Engineer: The target is a glutathione transferase from Sphingomonadales.

Target sequence: MKLYDADRAPSPRRVRIYLAEKAISVERVAVDLRAGEHLQPAYLAINPRGTVPALQLDDGEVIGDSVAICRFFEALHPDPPLFGARPVEIARIAVWTRRIEAEGYAGVVYALRNTAARFAGRAETGRWPPLEQIPALAERGRAMWGAFVETLDSRLGESEWIGGDRYSFADISALTAVDFATAAGLGGAGEAANVMRWYESVAARPSAAA

Starting minibinder: DYIDDFLKRYFASSKDLKLLEIFFANNLNGKYKKEFKALKKAIKSSKNDEKAIYKKFQTFFKKFFDDFLDDFDYI

Co-folded model of the target and the binder:
């Protein structure tokens, strides 16, 4: 099977960190986002959404979502249980994974895609009809990220890891979101004491450089 | 512009270069490592001159983020 990947895009990094934490090897195929390879017919035949990452199985089936790709590998390799093992642990990791995506990550996307001139007409990721940038969504995105940093700091004041008493996919998701926010010019995480303590810990893991 | 807005927000809201060092260590993938090391040295030598520090950050971030942000067609 093949993992279609891009070095600096946040979503493929989530999968790379997961695979490194599980010591799983998969053939990786680079997709040249700058050259628009993700929007060309050859790639769209693999993943019609025009997004990365995408996992192509040996029978030709394609999984086109980073969390779903990681869950596919979790089912094959349940240890270490990065999506949890106990019912409440599984639920808590799922809750935080969704909150990180909907409240934090989405805010960074709004802030970036509705501001940077290169996204004019392309204000959403992947294959969409032309979508105009909305300056108010950029403001909303910055506010969402600020509020999410406070939420995350409060959670990490009560727990060593986002999902509970051990490292999990929620920590992988949040790490990539914090680094994406930094790259998109959204600060605040470094001034949140619990977030910073947690960030130093999770970012020191060898998988953070995957 | 975008880089100027980023530097104003980040520099004003956080003085902790440690997060930036960790971010670059994990996300440079060897690229710009020498430039980042030079930036850290230059900031030390400009300790009390906020304008000089801002210019050095601006130069480095502009080069890095122009390359880095070009790949944000995907989330």
């Amino acid at each position: 099977m093949k993992l279609y990947d891009a070095d600096r895009a946040p979503s493929p990094r989530r999968v790379r960190i997961y695979l490194a934490e599980k010591a799983i090897s998969v053939e990786r195929v680079a997709v040249d986002l700058r050259a628009g390879e993700h929007l060309q017919p050859a790639y769209l035949a693999i993943n019609p959404r025009g997004t990365v990452p995408a996992l192509q199985l040996d029978d030709g089936e394609v999984i086109g979502d980073s969390v779903a790709i990681c869950r596919f590998f979790e089912a094959l390799h349940p240890d270490p249980p990065l999506f949890g093992a106990r019912p409440v642990e599984i639920a808590r990791i799922a809750v935080w994974t969704r909150r990180i995506e909907a409240e934090g990550y989405a805010g960074v996307v709004y802030a970036l895609r509705n501001t940077a001139a290169r996204f004019a007409g392309r204000a959403e990721t992947g294959r969409w009809p032309p979508l105009e940038q909305i300056p108010a969504l950029a403001e909303r995105g910055r506010a969402m990220w600020g509020a999410f940093v406070e939420t995350l700091d409060s959670r990490l004041g009560e727990s060593e890891w986002i999902g509970g008493d051990r490292y999990s996919f929620a920590d992988i998701s949040a790490l990539t979101a914090v680094d994406f926010a930094t790259a998109a010019g959204l600060g605040g995480a470094g001034e949140a004491a619990n977030v910073m303590r947690w960030y130093e810990s999770v970012a020191a893991r060898p998988s953070a450089a995957a | 512009d975008y880089i100027d807005d980023f530097l104003k927000r980040y520099f004003a809201s956080s003085k902790d270069l440690k997060l930036l060092e960790i971010f670059f260590a994990n996300n440079l993938n060897g690229k710009y490592k020498k430039e980042f090391k030079a930036l850290k040295k230059a900031i030390k030598s400009s300790k009390n001159d906020e304008k000089a520090i801002y210019k050095k950050f601006q130069t480095f971030f502009k080069k890095f983020f122009d390359d880095f942000l070009d790949d944000f067609d995907y989330i």

All structures and binding changes here are computed predictions, unconfirmed by measurement.

What happens with aspartate in place of the binder's Tyr74?

Analyst: It is predicted to be tolerated, without improvement. Tyrosine in this tail position lies against the target's Leu33 and His38, whereas aspartate hydrogen-bonds to the target's Ser11, perhaps an even trade. The starting design remains the current lead.

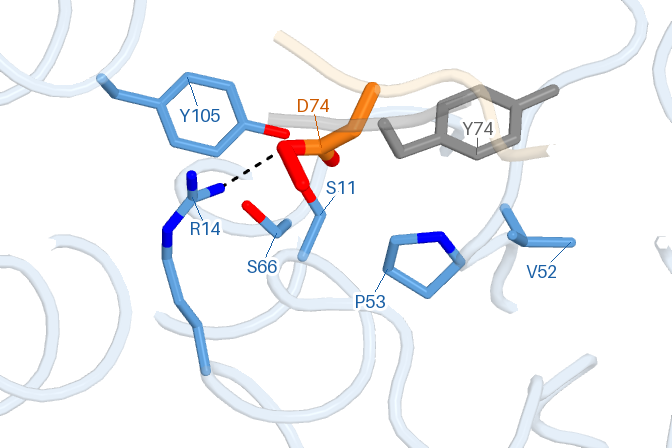
Aspartate (orange) in place of Tyr74 (gray, overlaid on the new pose), with target residues including Ser11, Val52 and Tyr105 in blue. The close-ups each come from a single predicted structure, whose polar contacts are dashed; only those that persist from model to model count as bonds in the text.

Engineer: And valine in place of Tyr2, in the first helix?

Analyst: Predicted binding is about the same, so tyrosine stays. It touches the target's Leu112 and Ala184 and hydrogen-bonds to the Ala184 backbone. Valine rests on the target's Gly185 instead, suggesting those contacts are replaceable.

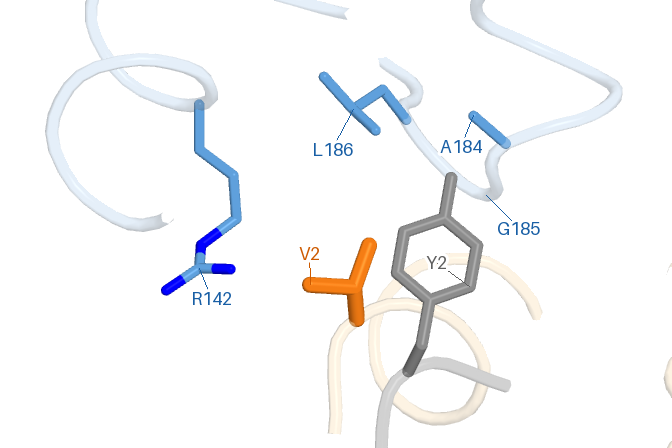
Valine in place of Tyr2, overlaid near the target's Ala184, Gly185 and Leu186.

Engineer: What about aspartate in place of Phe72?

Analyst: The calculation is indifferent, and the current lead stands. The tail's ring covers the target's Pro10, Phe180 and Ala183, while aspartate only grazes its Phe119. The contacts don't explain why losing that hydrophobic packing costs so little.

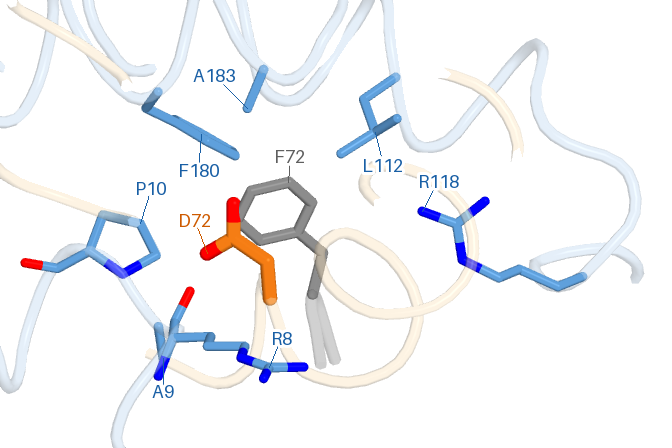
Aspartate in place of Phe72, near the target's Pro10, Phe180 and Ala183.

Engineer: Suppose the second helix takes methionine in place of Ser14, leucine in place of Ile22 and histidine in place of Phe23.

Analyst: That mutant is predicted to bind more weakly. Methionine loses serine's faint contact with the target's Glu191, and leucine keeps the packing on its Tyr199 while adding Glu200. Histidine, like phenylalanine, meets the target's Asp179, Thr182 and Ala183, and adds a hydrogen bond to Asp179. Burying a more polar ring may be costly, but no replacement is isolated.

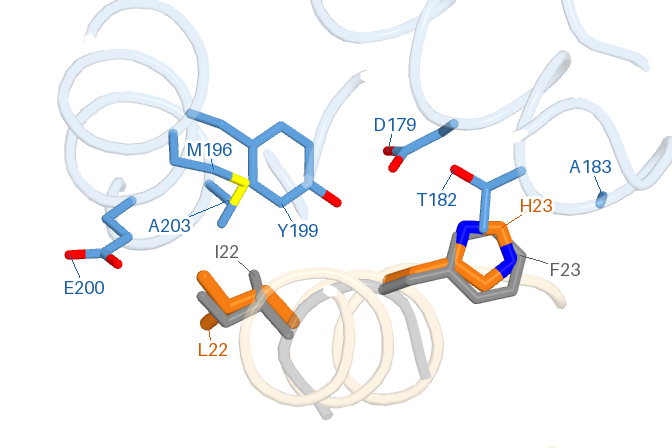
Histidine in place of Phe23 and leucine in place of Ile22, beside the target's Asp179, Thr182 and Tyr199.

Engineer: How does tyrosine in place of Lys18 fare?

Analyst: It is favored by the calculation and becomes the current lead. Both side chains reach from the second helix to the target's Met196 and Glu200, but the salt bridge to Glu200 becomes a hydrogen bond. The ring may fit better in this design, though contacts also shift elsewhere.

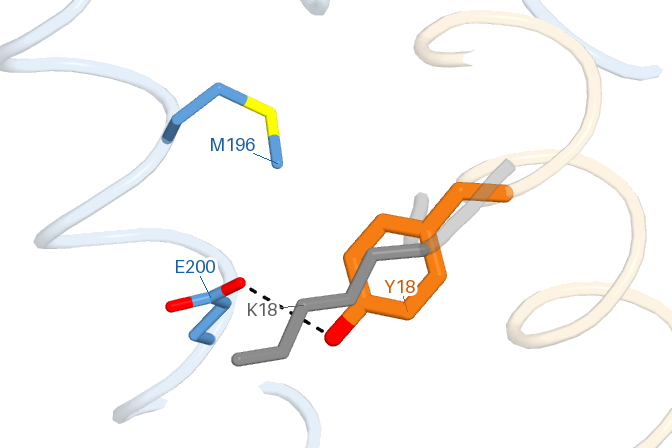
Tyrosine in place of Lys18, with the target's Met196 and Glu200.

Engineer: And serine in place of Ile75, at the binder's tip?

Analyst: Predicted binding hardly moves, so isoleucine stays. Its packing against the target's Tyr105 gives way to glancing contacts there and nearby, which suggests that packing contributes little here.

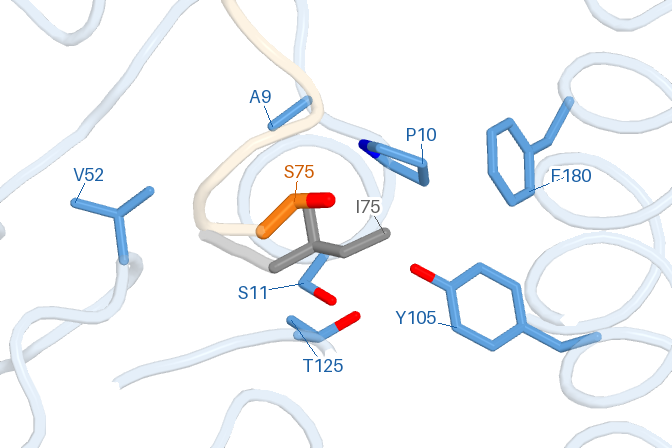
Serine in place of Ile75, near the target's Ser11, Val52 and Tyr105.

Engineer: What does glutamine in place of Asn29 do?

Analyst: It is predicted to be severely damaging. This loop asparagine hydrogen-bonds to the target's Asp7, while glutamine finds no lasting partner, and the binder's Tyr2 and Phe6 lose packing too. The amide is the same, so the extra methylene probably spoils the geometry.

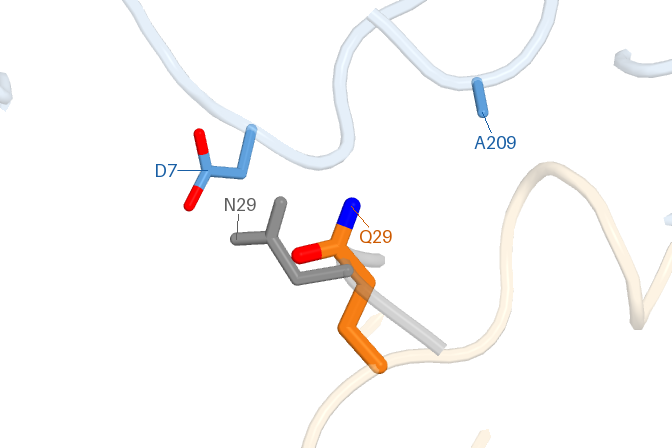
Glutamine in place of Asn29, with the target's Asp7 and Ala209.

Engineer: What about leucine in place of Ile3, serine in place of Lys15 and aspartate in place of Tyr74?

Analyst: This mutant is predicted to bind more tightly, and all three replacements enter the current lead. Neither residue at position 3 holds onto the target. Serine gives up a salt bridge to the target's Glu191 but stays against its Gly190. Tyr74 has no stable contact in the preceding design, whereas aspartate nestles against the target's Ala9 and Val52 and hydrogen-bonds to its Ser11 and Tyr105. That may anchor the tail, but aspartate alone is neutral in the starting design, so the credit belongs to the combination.

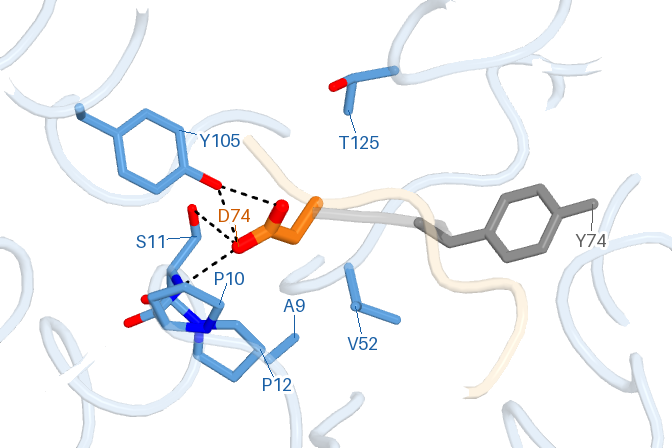
Aspartate in place of Tyr74, among the target's Ala9, Ser11, Val52 and Tyr105.

Engineer: And valine in place of the binder's Ser13?

Analyst: The calculation disfavors it. Either residue only brushes the target's Glu191, so contacts offer no explanation. A branched side chain may suit this loop poorly.

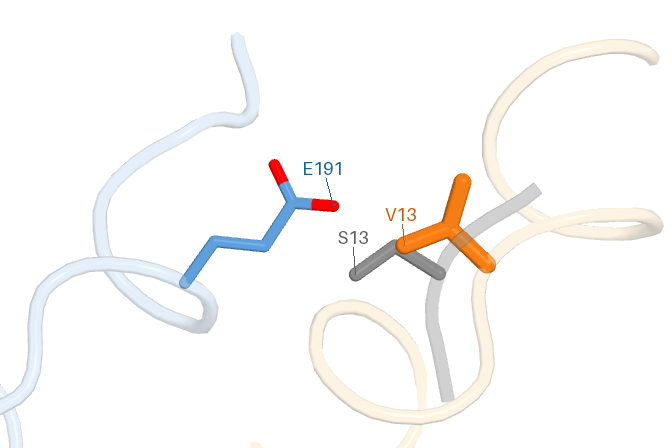
Valine in place of Ser13, near the target's Glu191.

Engineer: How about valine in place of Ile75?

Analyst: It is predicted to be tolerated, leaving the current lead unchanged. Valine loses contact with the target's Asp65 but keeps backbone hydrogen bonds to its Ser11, Val52 and Ser66. Those bonds apparently don't need the longer side chain.

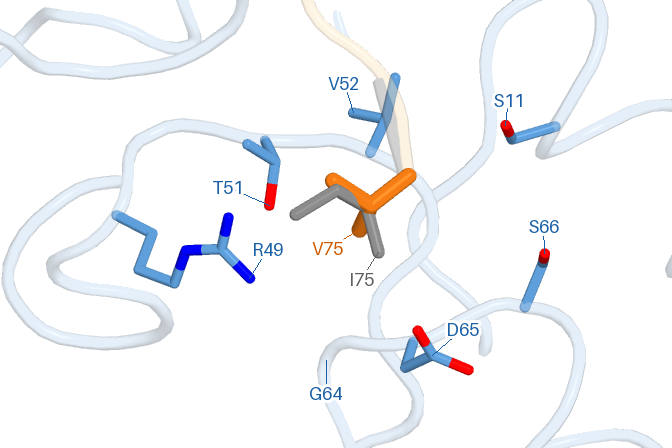
Valine in place of Ile75, with the target's Ser11, Thr51, Val52 and Ser66.

Engineer: What happens with isoleucine in place of Ser13?

Analyst: Weaker binding is predicted. Contact with the target's Glu191 remains marginal, and the binder's distant Asp66 loses a salt bridge to the target's Arg118. Like valine, isoleucine is hydrophobic and branches beside the backbone, which may disturb the loop.

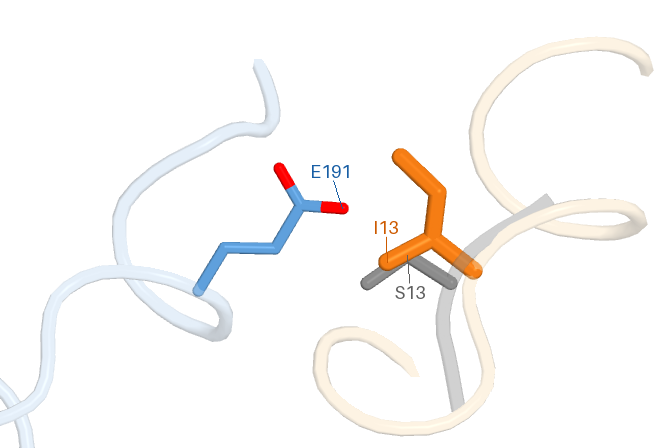
Isoleucine in place of Ser13, near the target's Glu191.

Engineer: And lysine in place of Tyr18, restoring the original residue?

Analyst: That is predicted to be advantageous and gives the new current lead. Lysine keeps the packing on the target's Met196 and Glu200 and recovers the Glu200 salt bridge. The first helix also shifts its contacts toward the target's Arg142, Leu186 and Gly187. Since the opposite replacement is favored in the earlier background, the preference may depend on the intervening changes; local contacts don't settle it.

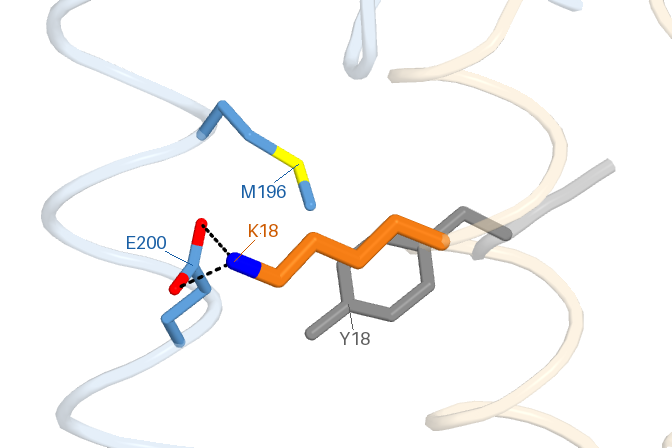
Lysine in place of Tyr18, with the target's Met196 and Glu200.

Engineer: What does serine in place of Ile75 do in this background?

Analyst: Here it is predicted to bind more weakly. Isoleucine's backbone hydrogen-bonds to the target's Ser11, while serine only skims that residue, Val52 and Tyr105. A hydrophobic side chain may now help seat the backbone, whereas the earlier serine mutant has no such bond to lose.

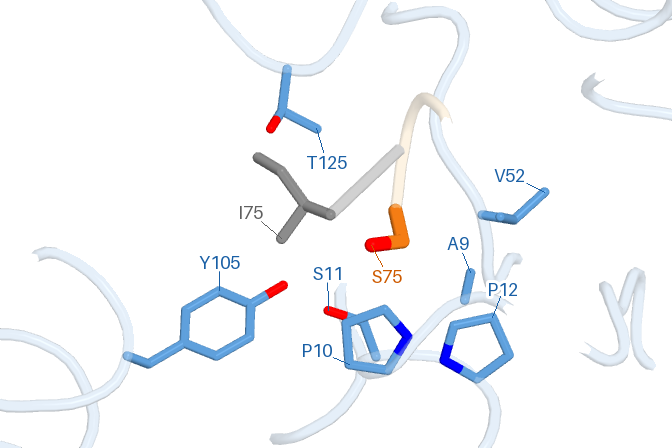
Serine in place of Ile75, beside the target's Ser11, Val52 and Tyr105.

Engineer: Consider leucine in place of Phe23, lysine in place of Asn26 and methionine in place of Leu69.

Analyst: The calculation strongly disfavors this mutant. Leucine keeps phenylalanine's partners, and methionine, in the fourth helix, retains contact with the target's Leu112 and Arg118. Lysine, however, loses asparagine's hydrogen bond to the target's Ala203 backbone and its packing on Ala208. That is a plausible cause, though the effects can't be separated.

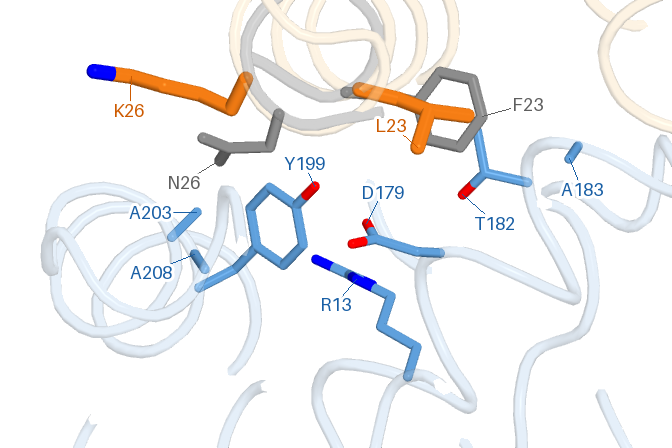
Leucine in place of Phe23 and lysine in place of Asn26, near the target's Asp179, Ala203 and Ala208.

Engineer: And arginine in place of Glu35, in the third helix?

Analyst: Much weaker binding is predicted. Neither residue makes sustained contact with the target, so there is no direct explanation. Reversing the charge might unsettle the binder's helices, as its Tyr2, Phe6 and Ser15 all lose contacts.

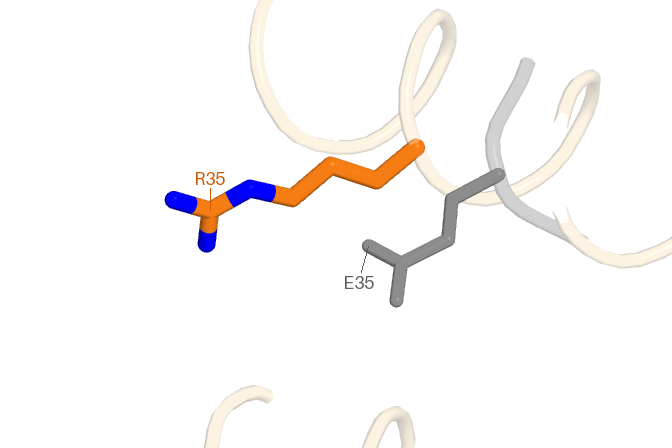
Arginine in place of Glu35, with no target residue close enough to draw.

Engineer: What about serine in place of Arg9, glutamine in place of Phe65 and asparagine in place of Asp67?

Analyst: Together they are predicted to be highly damaging. Binder position 9 hardly reaches the target either way. In the fourth helix, glutamine trades packing on the target's Gly185 for a hydrogen bond to its Ala183 backbone, and asparagine trades a salt bridge with the target's Arg8 for a backbone hydrogen bond. Losing the ring, the charge or both could be responsible.

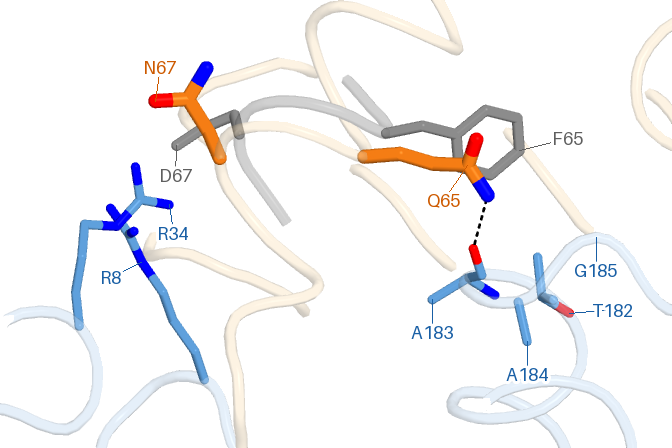
Glutamine in place of Phe65 and asparagine in place of Asp67, near the target's Arg8, Ala183 and Gly185.

Engineer: How does glutamate in place of Asp5 fare?

Analyst: It is disfavored by the calculation. Neither side chain engages the target from the first helix. The neighboring Phe6 loses its packing on the target's Leu186, but contacts form elsewhere, so the cause is unclear.

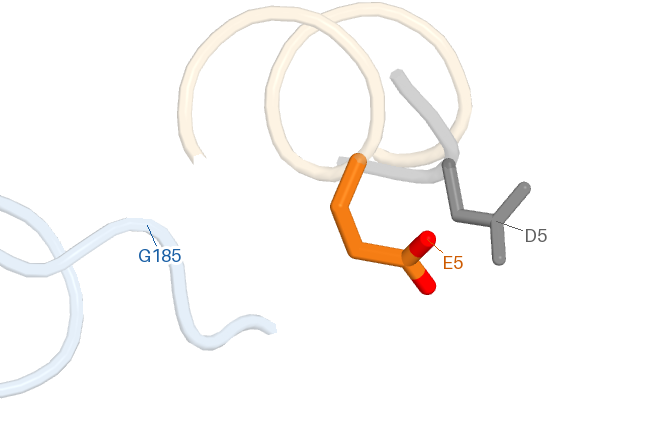
Glutamate in place of Asp5, with the target's Gly185.

Engineer: Which design is best overall?

Analyst: The current lead, with leucine in place of Ile3, serine in place of Lys15 and aspartate in place of Tyr74. It is predicted to bind far more tightly than the start.

Final sequence: DYLDDFLKRYFASSSDLKLLEIFFANNLNGKYKKEFKALKKAIKSSKNDEKAIYKKFQTFFKKFFDDFLDDFDDI

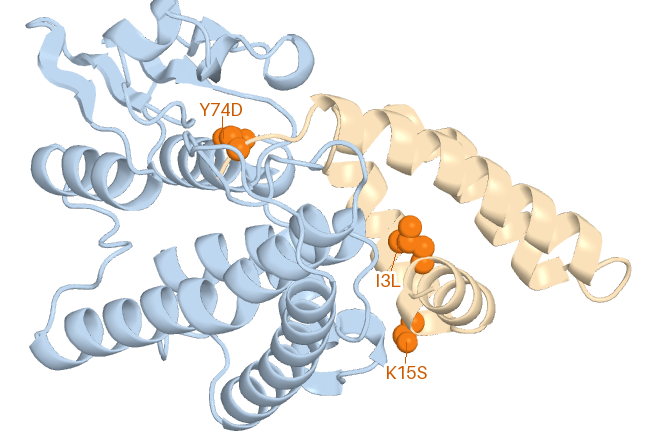
The final complex, with the target pale blue, the binder pale orange and side chains that differ from the start as orange spheres.

Engineer: What does this target want from a binder?

Analyst: The predictions favor a hydrophobic helix face, with the binder's Leu19, Ile22 and Phe23 covering the target's Thr182, Ala183, Met196 and Tyr199. They favor short amides at binder positions 26 and 29 and, in the final background, Lys18 opposite the target's Glu200. Further along, the preferred design has aromatic Phe65 and Phe68 against the target's Gly185 and Ala183, and aspartates at 67, 70 and 73 facing target arginines. Asp74 is favored in company with Leu3 and Ser15, and isoleucine or valine suits the tip. Several of these preferences rest only on modelled contacts or combined replacements.

The predictions argue against valine or isoleucine at binder position 13, lengthening Asn29 or Asp5, and arginine at 35, so even residues with little or no target contact deserve care.